Side-chain swaps in a nanobody against an SMI1/KNR4 family protein

The target, an SMI1/KNR4 family protein from Roseovarius indicus (possibly one domain of it): MTLSRKQLKRVFLDPDAFNNDSLLAIESLLGRRLNDETIEFLRDFNGSEAEFEYSFDLEPGTASSLCRFYSVQDIMKHFDFEVSVAGHTLPIADDGCGNFVYVNPDEGFAVYFQDNDEPRPDLKLAETIGGFLAKLECREYEIPEEILKAAKVTINPDAEKNTSEWRARWRKKLH

The starting binder, a nanobody (VHH) of 112 residues: EVQLVESGGGLVQAGGSLRLSCVASGIKLSLSRLAWYRQPPGNERDWVATIHGENMNYADSVKGRFTVSRDNAKNTLYLQMNSLEPEDTATYYCWDVTNMIWGQGTLVTVSS

Backbone model:
């Protein structure tokens, strides 16, 4: 199943603070200004981590996954040690296997996958960050029911009761 | 205590040159990614140049006119500014990007 942006913000937890100095640091690494969507993505997700892997399709029959987004520190470290992507591009995640997801400001801020283990061109995953986030998939039973309803729910006076019962079941399941 | 102190700003006519210095104490600049930013009057800070190791990058507006360099023995970052234009008028800041530490800035005024 896929999640809305609002739901993703509730499963990718503990983003790092992102202030104007964070933005300036990223732009000085890239030598490029970021668009508003990329700035909002960094504000909402930089350094955030989920409990479960989220998958995304590469080519028919192949997929990769991620469970966290790069912090500003991770991005700086990438530029210090592993700058292998072409030009002035922004790495946003890896799959834990040496492959990277990145945004290319010079190509309309489209999102690409770099597979370092196979000799092939980088694969465009989406035309925008929003499009990439919308393609992230997880299993429904890994997501708390309250979060699944967050994008469509009017405030329910009994939400605390339902949430408590659901969280108790969720925590037990994770152990 | 960590400090970055810029100097070398002043008034210069268009077409002239200036060399800015940023002296660091409490850190080794050789270990950091360093940048120059400038803030024109009434505007946001704009990226000018970055140096890390032996790699230098420049904003398009200054490429070919400005040169960033570092003297590790003096723990000093430099910005050589040539062919200055009135649009280069700004307060110039050095920044240790790795440690997120700004200098206090030095004013450059370019008159026509």
């Amino acid at each position: 199943m896929t999640l809305s942006r609002k739901q993703l913000k509730r499963v990718f937890l503990d983003p790092d603070a992102f202030n104007n100095d964070s933005l300036l640091a990223i732009e000085s690494l890239l030598g490029r200004r970021l668009n508003d969507e990329t700035i909002e993505f960094l504000r909402d997700f930089n350094g955030s981590e989920a409990e479960f892997e989220y998958s995304f399709d590469l080519e028919p029959g192949t997929a990769s996954s991620l469970c966290r987004f790069y912090s500003v520190q991770d991005i700086m470290k990438h530029f210090d040690f592993e700058v292998s992507v072409a030009g002035h591009t922004l790495p946003i995640a890896d799959d834990g296997c040496g492959n990277f997801v990145y945004v290319n400001p010079d190509e309309g801020f489209a999102v690409y996958f770099q597979d370092n283990d196979e000799p092939r061109p980088d694969l465009k995953l989406a035309e925008t960050i929003g499009g990439f986030l919308a393609k992230l998939e997880c299993r429904e039973y890994e997501i708390p029911e309250e979060i699944l309803k967050a994008a469509k729910v009017t405030i329910n006076p009994d939400a605390e009761k339902n949430t408590s019962e659901w969280r108790a079941r969720w925590r037990k399941k994770l152990h | 205590e960590v400090q970055l102190v810029e100097s070398g700003g002043g008034l210069v006519q268009a077409g002239g040159s200036l060399r800015l210095s940023c002296v660091a104490s409490g850190i080794k600049l050789s270990l950091s990614r360093l940048a120059w930013y400038r803030q024109p009057p009434g505007n946001e800070r704009d990226w000018v140049a970055t140096i890390h190791g032996e790699n230098m990058n420049y904003a398009d507006s200054v490429k070919g006119r400005f040169t960033v360099s570092r003297d590790n023995a003096k723990n000093t970052l430099y910005l050589q500014m040539n062919s200055l234009e009135p649009e280069d008028t700004a307060t110039y800041y050095c920044w240790d990007v790795t440690n997120m530490i700004w200098g206090q800035g030095t004013l450059v005024t370019v008159s026509s």

The site on the target comprised the helical residues D21, S22, L24, A25, E27, S28, L29, L30, V72, M76, F79 and D80, and the loop residues G31, R33, V85, A86, G87 and H88. Residues are numbered sequentially along each chain, without an antibody numbering scheme. Every structure and every effect on binding described here was computed rather than measured.

In the starting model, the binder's CDR3 residues W95, V97 and M100 lay against the target's D21–A25 stretch. From the framework, Y37 hydrogen-bonded to the backbone of target L24, W102 hydrogen-bonded to target D21, W47 rested on target S28 and G31, and D46 formed a salt bridge with target R33. The binder's own R33, in CDR1, and its CDR2 residues T50 and H52 met target S28, L29 and D80. Each swap below was made in the binder, on the best design so far.

Trial 1. T50→S came out far behind the starting design in the prediction. In CDR2, T50 had hydrogen-bonded to the backbone of target S28, whereas the serine variant had no reliable placement on the target. Serine keeps the hydroxyl but lacks the methyl group, which may have filled space or held the hydroxyl in position.

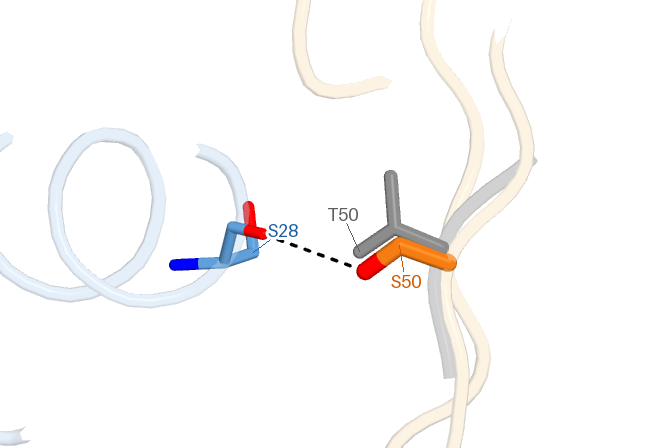
T50→S near target S28, with the old side chain in gray, the new one in orange and the target in blue. These views use one predicted model apiece and draw its polar contacts as dashes; the description keeps to bonds found in a majority of the models.

Trial 2. With V97→W, the modelled interaction got much weaker. The CDR3 valine had sat against target A25, and with tryptophan the binder could not be positioned with confidence. A compact side chain suits close approach to a helix, and the indole ring was probably a poor fit there.

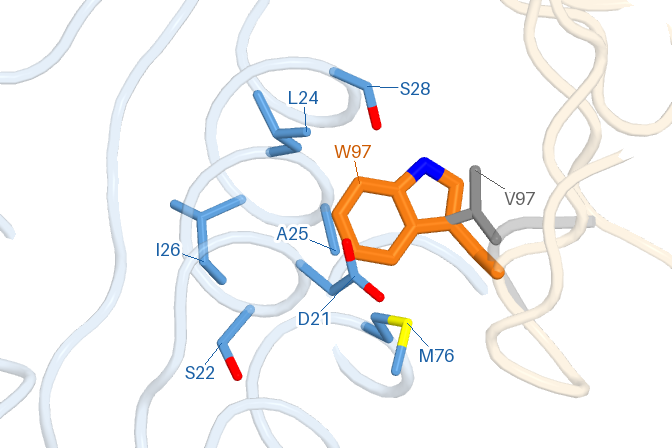
V97→W, laid onto the earlier design's pose, among target residues including L24, A25, S28 and M76.

Trial 3. W95→L put the design far behind in the prediction. The broad ring of W95, in CDR3, had covered target D21, L24 and A25; the leucine variant gave no dependable complex. Leucine is also hydrophobic, so the result suggested that the ring's size and flat shape mattered.

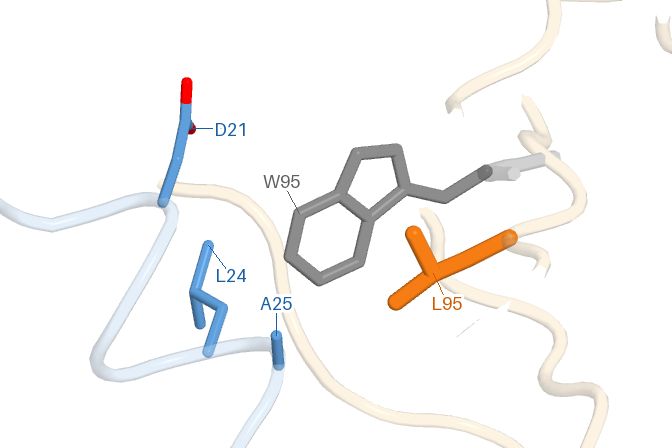
W95→L beside target D21, L24 and A25.

Trial 4. V97→H weakened the modelled interaction greatly. Valine's contact with target A25 gave way to an uncertain binding arrangement. Histidine is smaller than tryptophan, but its flat, polar ring was presumably still a poor match for alanine's methyl group.

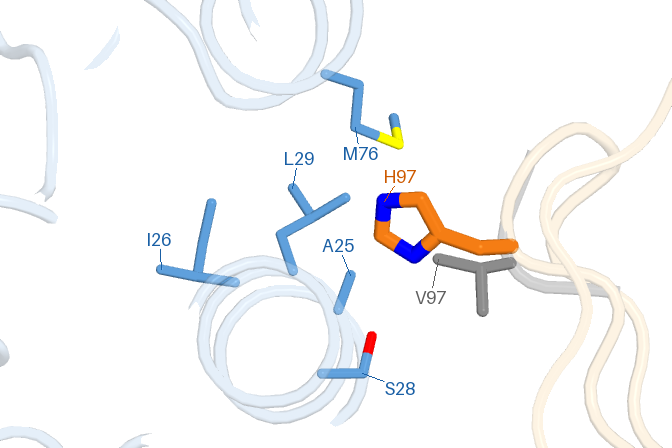
V97→H, superimposed on the earlier design's pose, with target A25, I26, S28, L29 and M76.

Trial 5. H52→G came out behind in the prediction. The CDR2 histidine had lain against target D80 and hydrogen-bonded to it, while the glycine variant had no well-defined position. Glycine removes bulk and polar atoms together and can loosen a loop, so this swap could not show which change mattered.

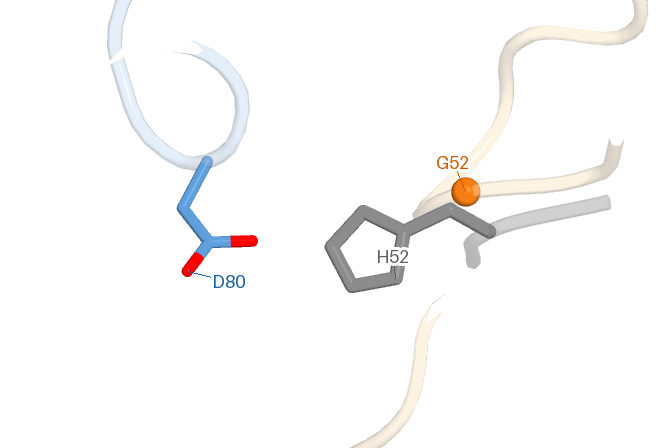
H52→G next to target D80.

Trial 6. After V97→Q, the modelled interaction was much weaker. A long, flexible amide replaced the valine that had touched target A25, and the model no longer settled on a credible complex. An amide needs hydrogen-bond partners, which an alanine side chain cannot supply.

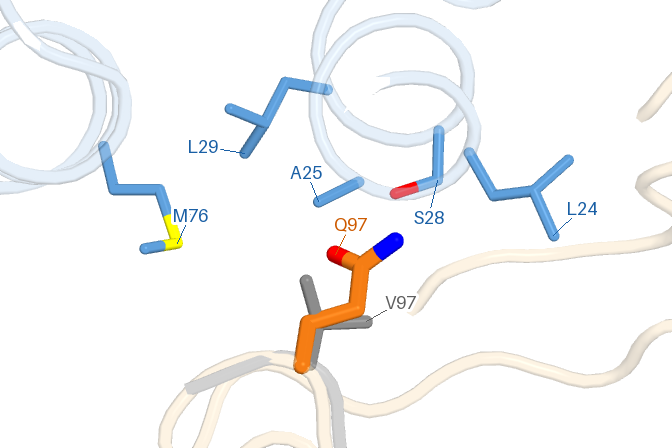
V97→Q, overlaid on the earlier design's pose, near target L24, A25, S28, L29 and M76.

Trial 7. W95→E fell far behind in the prediction. Tryptophan had spanned target D21, L24 and A25, but no trustworthy arrangement emerged with glutamate. As with leucine, the broad ring was gone, and a negative charge near D21 and the nonpolar L24 may have added a further cost.

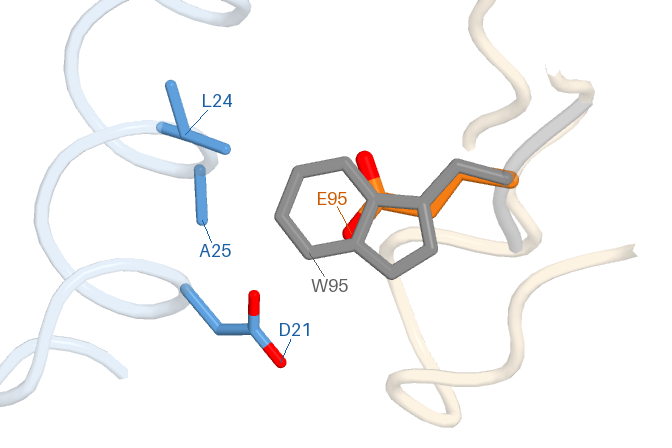
W95→E, set onto the earlier design's pose, with target D21, L24 and A25.

Trial 8. V97→G made the modelled interaction much weaker. No side chain remained to meet target A25, and the binder's placement was unresolved. Since both larger residues and the smallest one had fared badly, the position appeared to need nonpolar bulk of about valine's size.

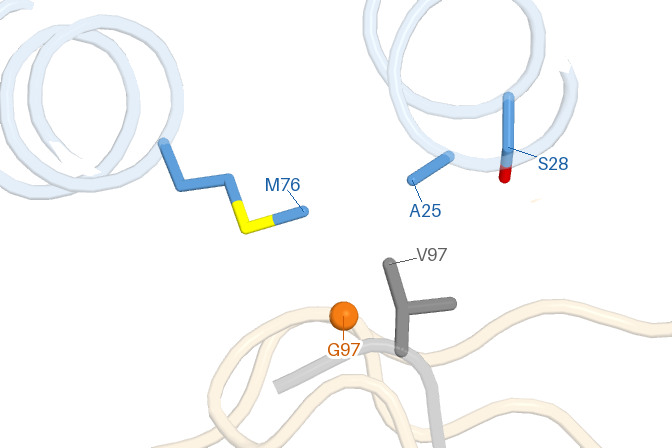
V97→G near target A25, S28 and M76.

Trial 9. The T50→E variant came out far behind in the prediction, with no dependable fit to the target. Threonine's hydroxyl had hydrogen-bonded to the backbone of target S28. Glutamate is longer and, when charged, cannot donate a hydrogen bond, so it was probably unsuited to so close an approach.

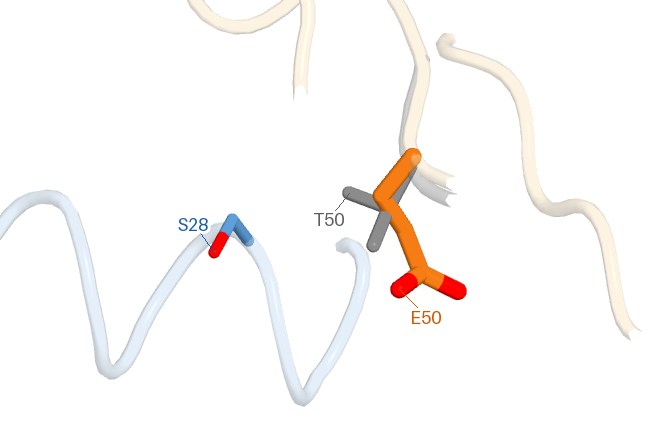
T50→E, laid onto the earlier design's pose, beside target S28.

Trial 10. W95→H left the modelled interaction much weaker, and the binder's position was again uncertain. Histidine kept an aromatic ring where tryptophan had met target D21, L24 and A25, but a smaller and more polar one. Together with leucine and glutamate, it pointed to a need for tryptophan's large surface.

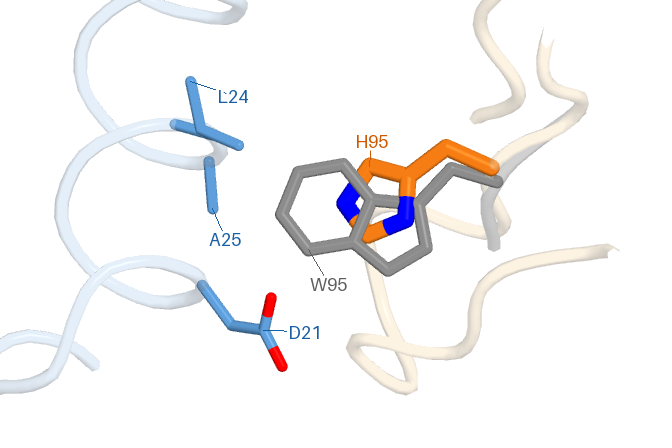
W95→H with target D21, L24 and A25.

Trial 11. T50→V came out behind in the prediction, though by less than the serine and glutamate swaps. Valine has threonine's branched shape but no hydroxyl to bond to the backbone of target S28, and it gave no reliable complex. Shape and hydroxyl both seemed to count.

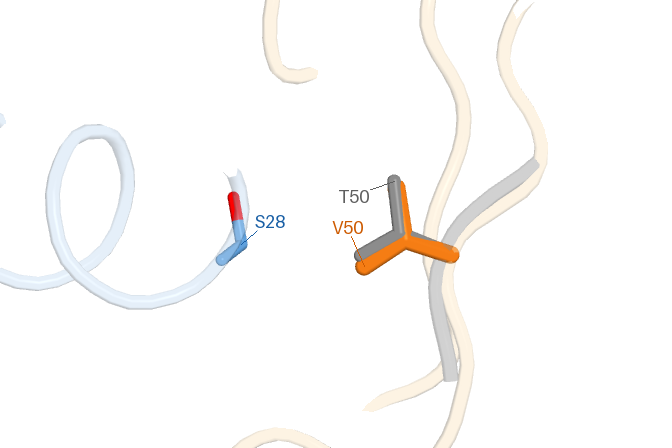
T50→V, superimposed on the earlier design's pose, near target S28.

Trial 12. With R33→M, the modelled interaction got stronger. The binder's CDR1 arginine had rested on target L29 and formed a salt bridge with target D80. Methionine gave up the salt bridge, kept L29 and reached target M76. A flexible, uncharged chain plausibly suited this hydrophobic patch better, since burying a charge can cost more than a salt bridge repays. This variant replaced the starting design as the best design so far.

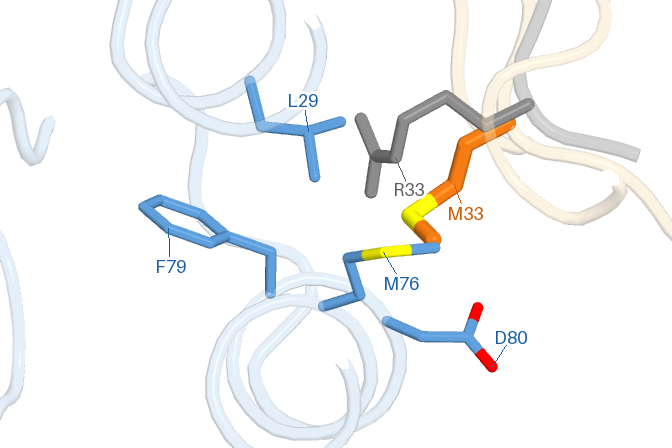
The binder's R33→M among target L29, M76, F79 and D80.

Trial 13. T50→S, now made on the design carrying M33, came out far behind in the prediction. Here threonine both hydrogen-bonded to the backbone of target S28 and lay snugly against that residue. The serine variant again could not be placed reliably, supporting the inference that a hydroxyl alone was insufficient.

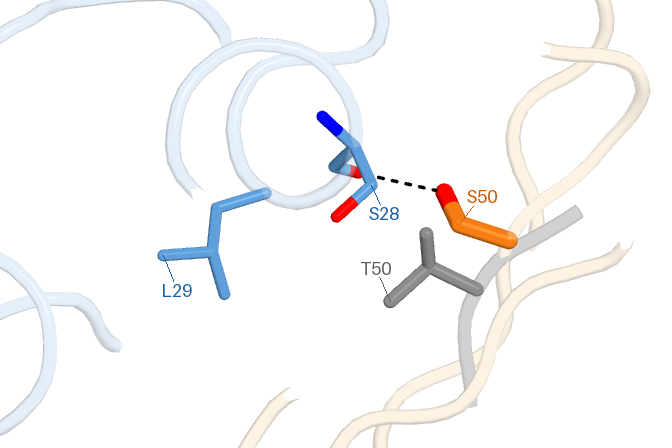
T50→S in the M33 design, with target S28 and L29.

Trial 14. N57→F weakened the modelled interaction greatly. In CDR2, N57 had only grazed target L30 and G31, and with phenylalanine the arrangement of the complex became uncertain. Those faint contacts did not explain so large a loss, although a rigid, nonpolar ring may have fitted poorly beside the target's loops.

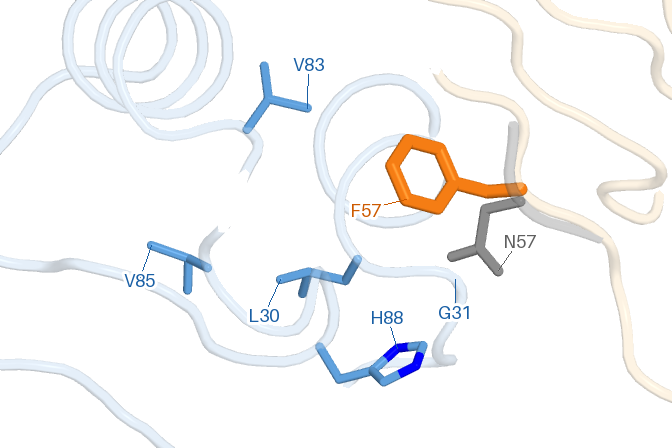
N57→F near target L30, G31, V83, V85 and H88.

Trial 15. N57→K came out ahead in the prediction. Where asparagine had brushed target L30 and G31, lysine hydrogen-bonded to the backbones of target L29 and G87 and lay against target H88. Its long chain and terminal amine probably let it reach backbone carbonyls that asparagine could not. Elsewhere, binder N55 gained a hydrogen bond to the backbone of target V83, and the salt bridge between binder D46 and target R33 was lost. K57 was carried forward with M33.

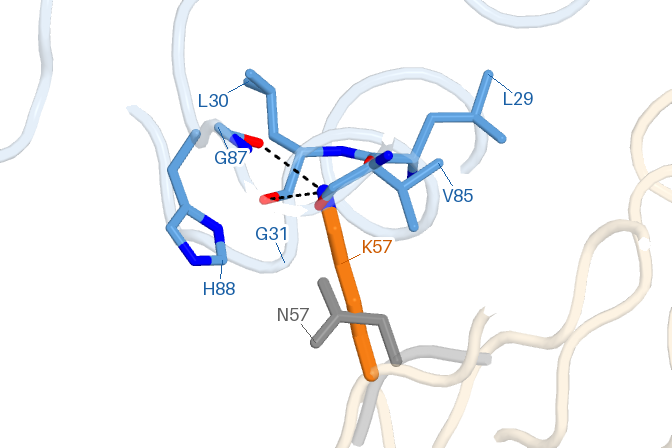
N57→K among target L29, L30, G31, V85, G87 and H88.

Trial 16. M33→G made the modelled interaction weaker than that of the best design so far. Methionine by then touched target L29, M76, F79 and D80, whereas glycine made no lasting contact. Binder H52 picked up target L29, K57 picked up L30, and M100 gained S22 but lost A25. These shifts apparently did not make up for leaving the hydrophobic patch uncovered, and M33 was retained.

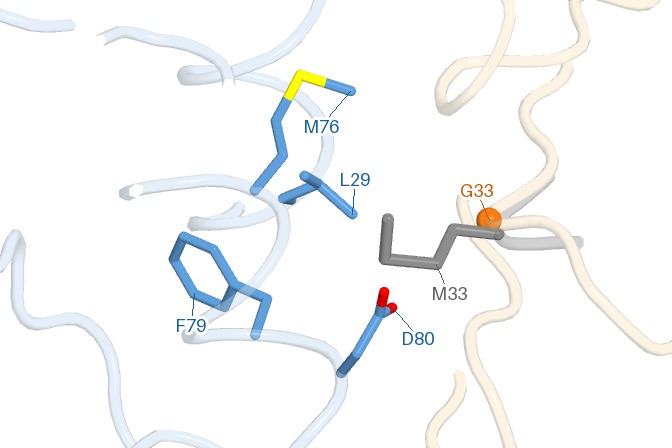
M33→G with target L29, M76, F79 and D80.

Trial 17. H52→I strengthened the modelled interaction. Histidine had touched and hydrogen-bonded to target D80; isoleucine instead settled against target L29. The hydrogen bond was therefore dispensable in this design, and the earlier glycine result more likely reflected lost bulk or a looser loop. Isoleucine's branched hydrocarbon was a natural partner for leucine, and I52 joined M33 and K57 in the best design so far.

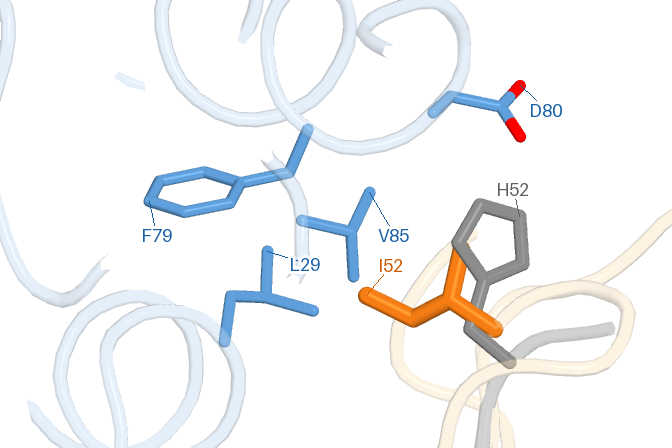
H52→I near target L29, F79, D80 and V85.

Trial 18. M100→N came out far behind in the prediction. The CDR3 methionine had lain across target D21 and A25, but the shorter, polar asparagine only skimmed D21. Binder M33 also lost contact with target D80, and binder V97 with target L29. Methionine's reach and nonpolar surface may thus have helped seat the neighbouring residues as well. The swap was not kept.

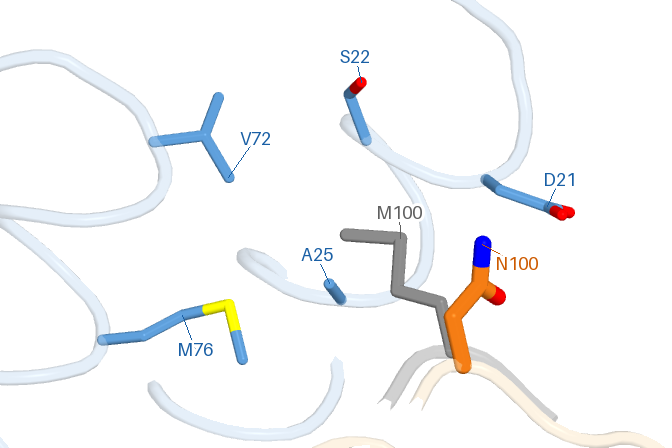
M100→N with target D21, S22, A25, V72 and M76.

The best design overall was that of trial 17, which combined R33→M, N57→K and H52→I. It came out far ahead of the starting design in the prediction, with a confidently modelled interface.

Its sequence: EVQLVESGGGLVQAGGSLRLSCVASGIKLSLSMLAWYRQPPGNERDWVATIIGENMKYADSVKGRFTVSRDNAKNTLYLQMNSLEPEDTATYYCWDVTNMIWGQGTLVTVSS

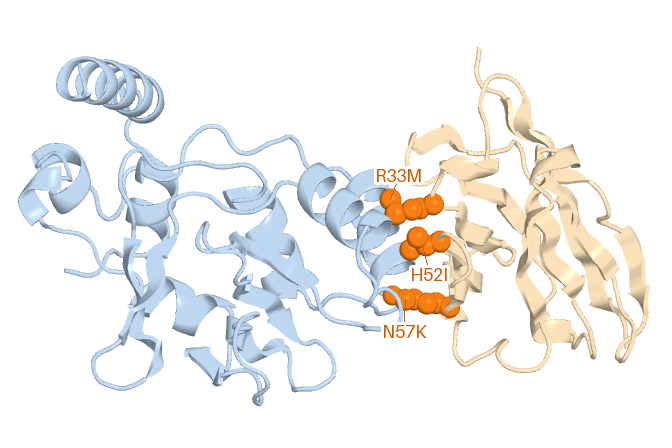
The whole final complex, with the target in pale blue, the binder in pale orange and the side chains that differ from the start as orange spheres.

In the final model, binder K57 also touched target V85 and hydrogen-bonded to its backbone, binder N55 rested on V85, and the salt bridge from binder D46 to target R33 was present again. The framework residues Y37, W47 and W102 still met the target, but like D46 they were never swapped, so their importance was untested.

Against this target, the predictions favored close nonpolar coverage of the D21–L29 stretch, supported by hydrogen bonds to backbone. In the binder, that meant a large aromatic tryptophan at 95 over target D21, L24 and A25, a compact valine at 97, and a long, nonpolar methionine at 100. At 50 they favored threonine, with both its hydroxyl and its methyl, against target S28. Around target L29, hydrophobic residues at binder positions 33 and 52 were preferred to the original polar partners of target D80, with M33 extending to target M76 and F79. At 57 they favored a long, flexible hydrogen-bond donor, lysine, reaching the backbone of target L29, V85 and G87. The changes to avoid, on these predictions, were glycine at 33, 52 or 97, smaller side chains at 95, bulky or polar ones at 97, serine, valine or glutamate at 50, phenylalanine at 57, and a short polar residue at 100.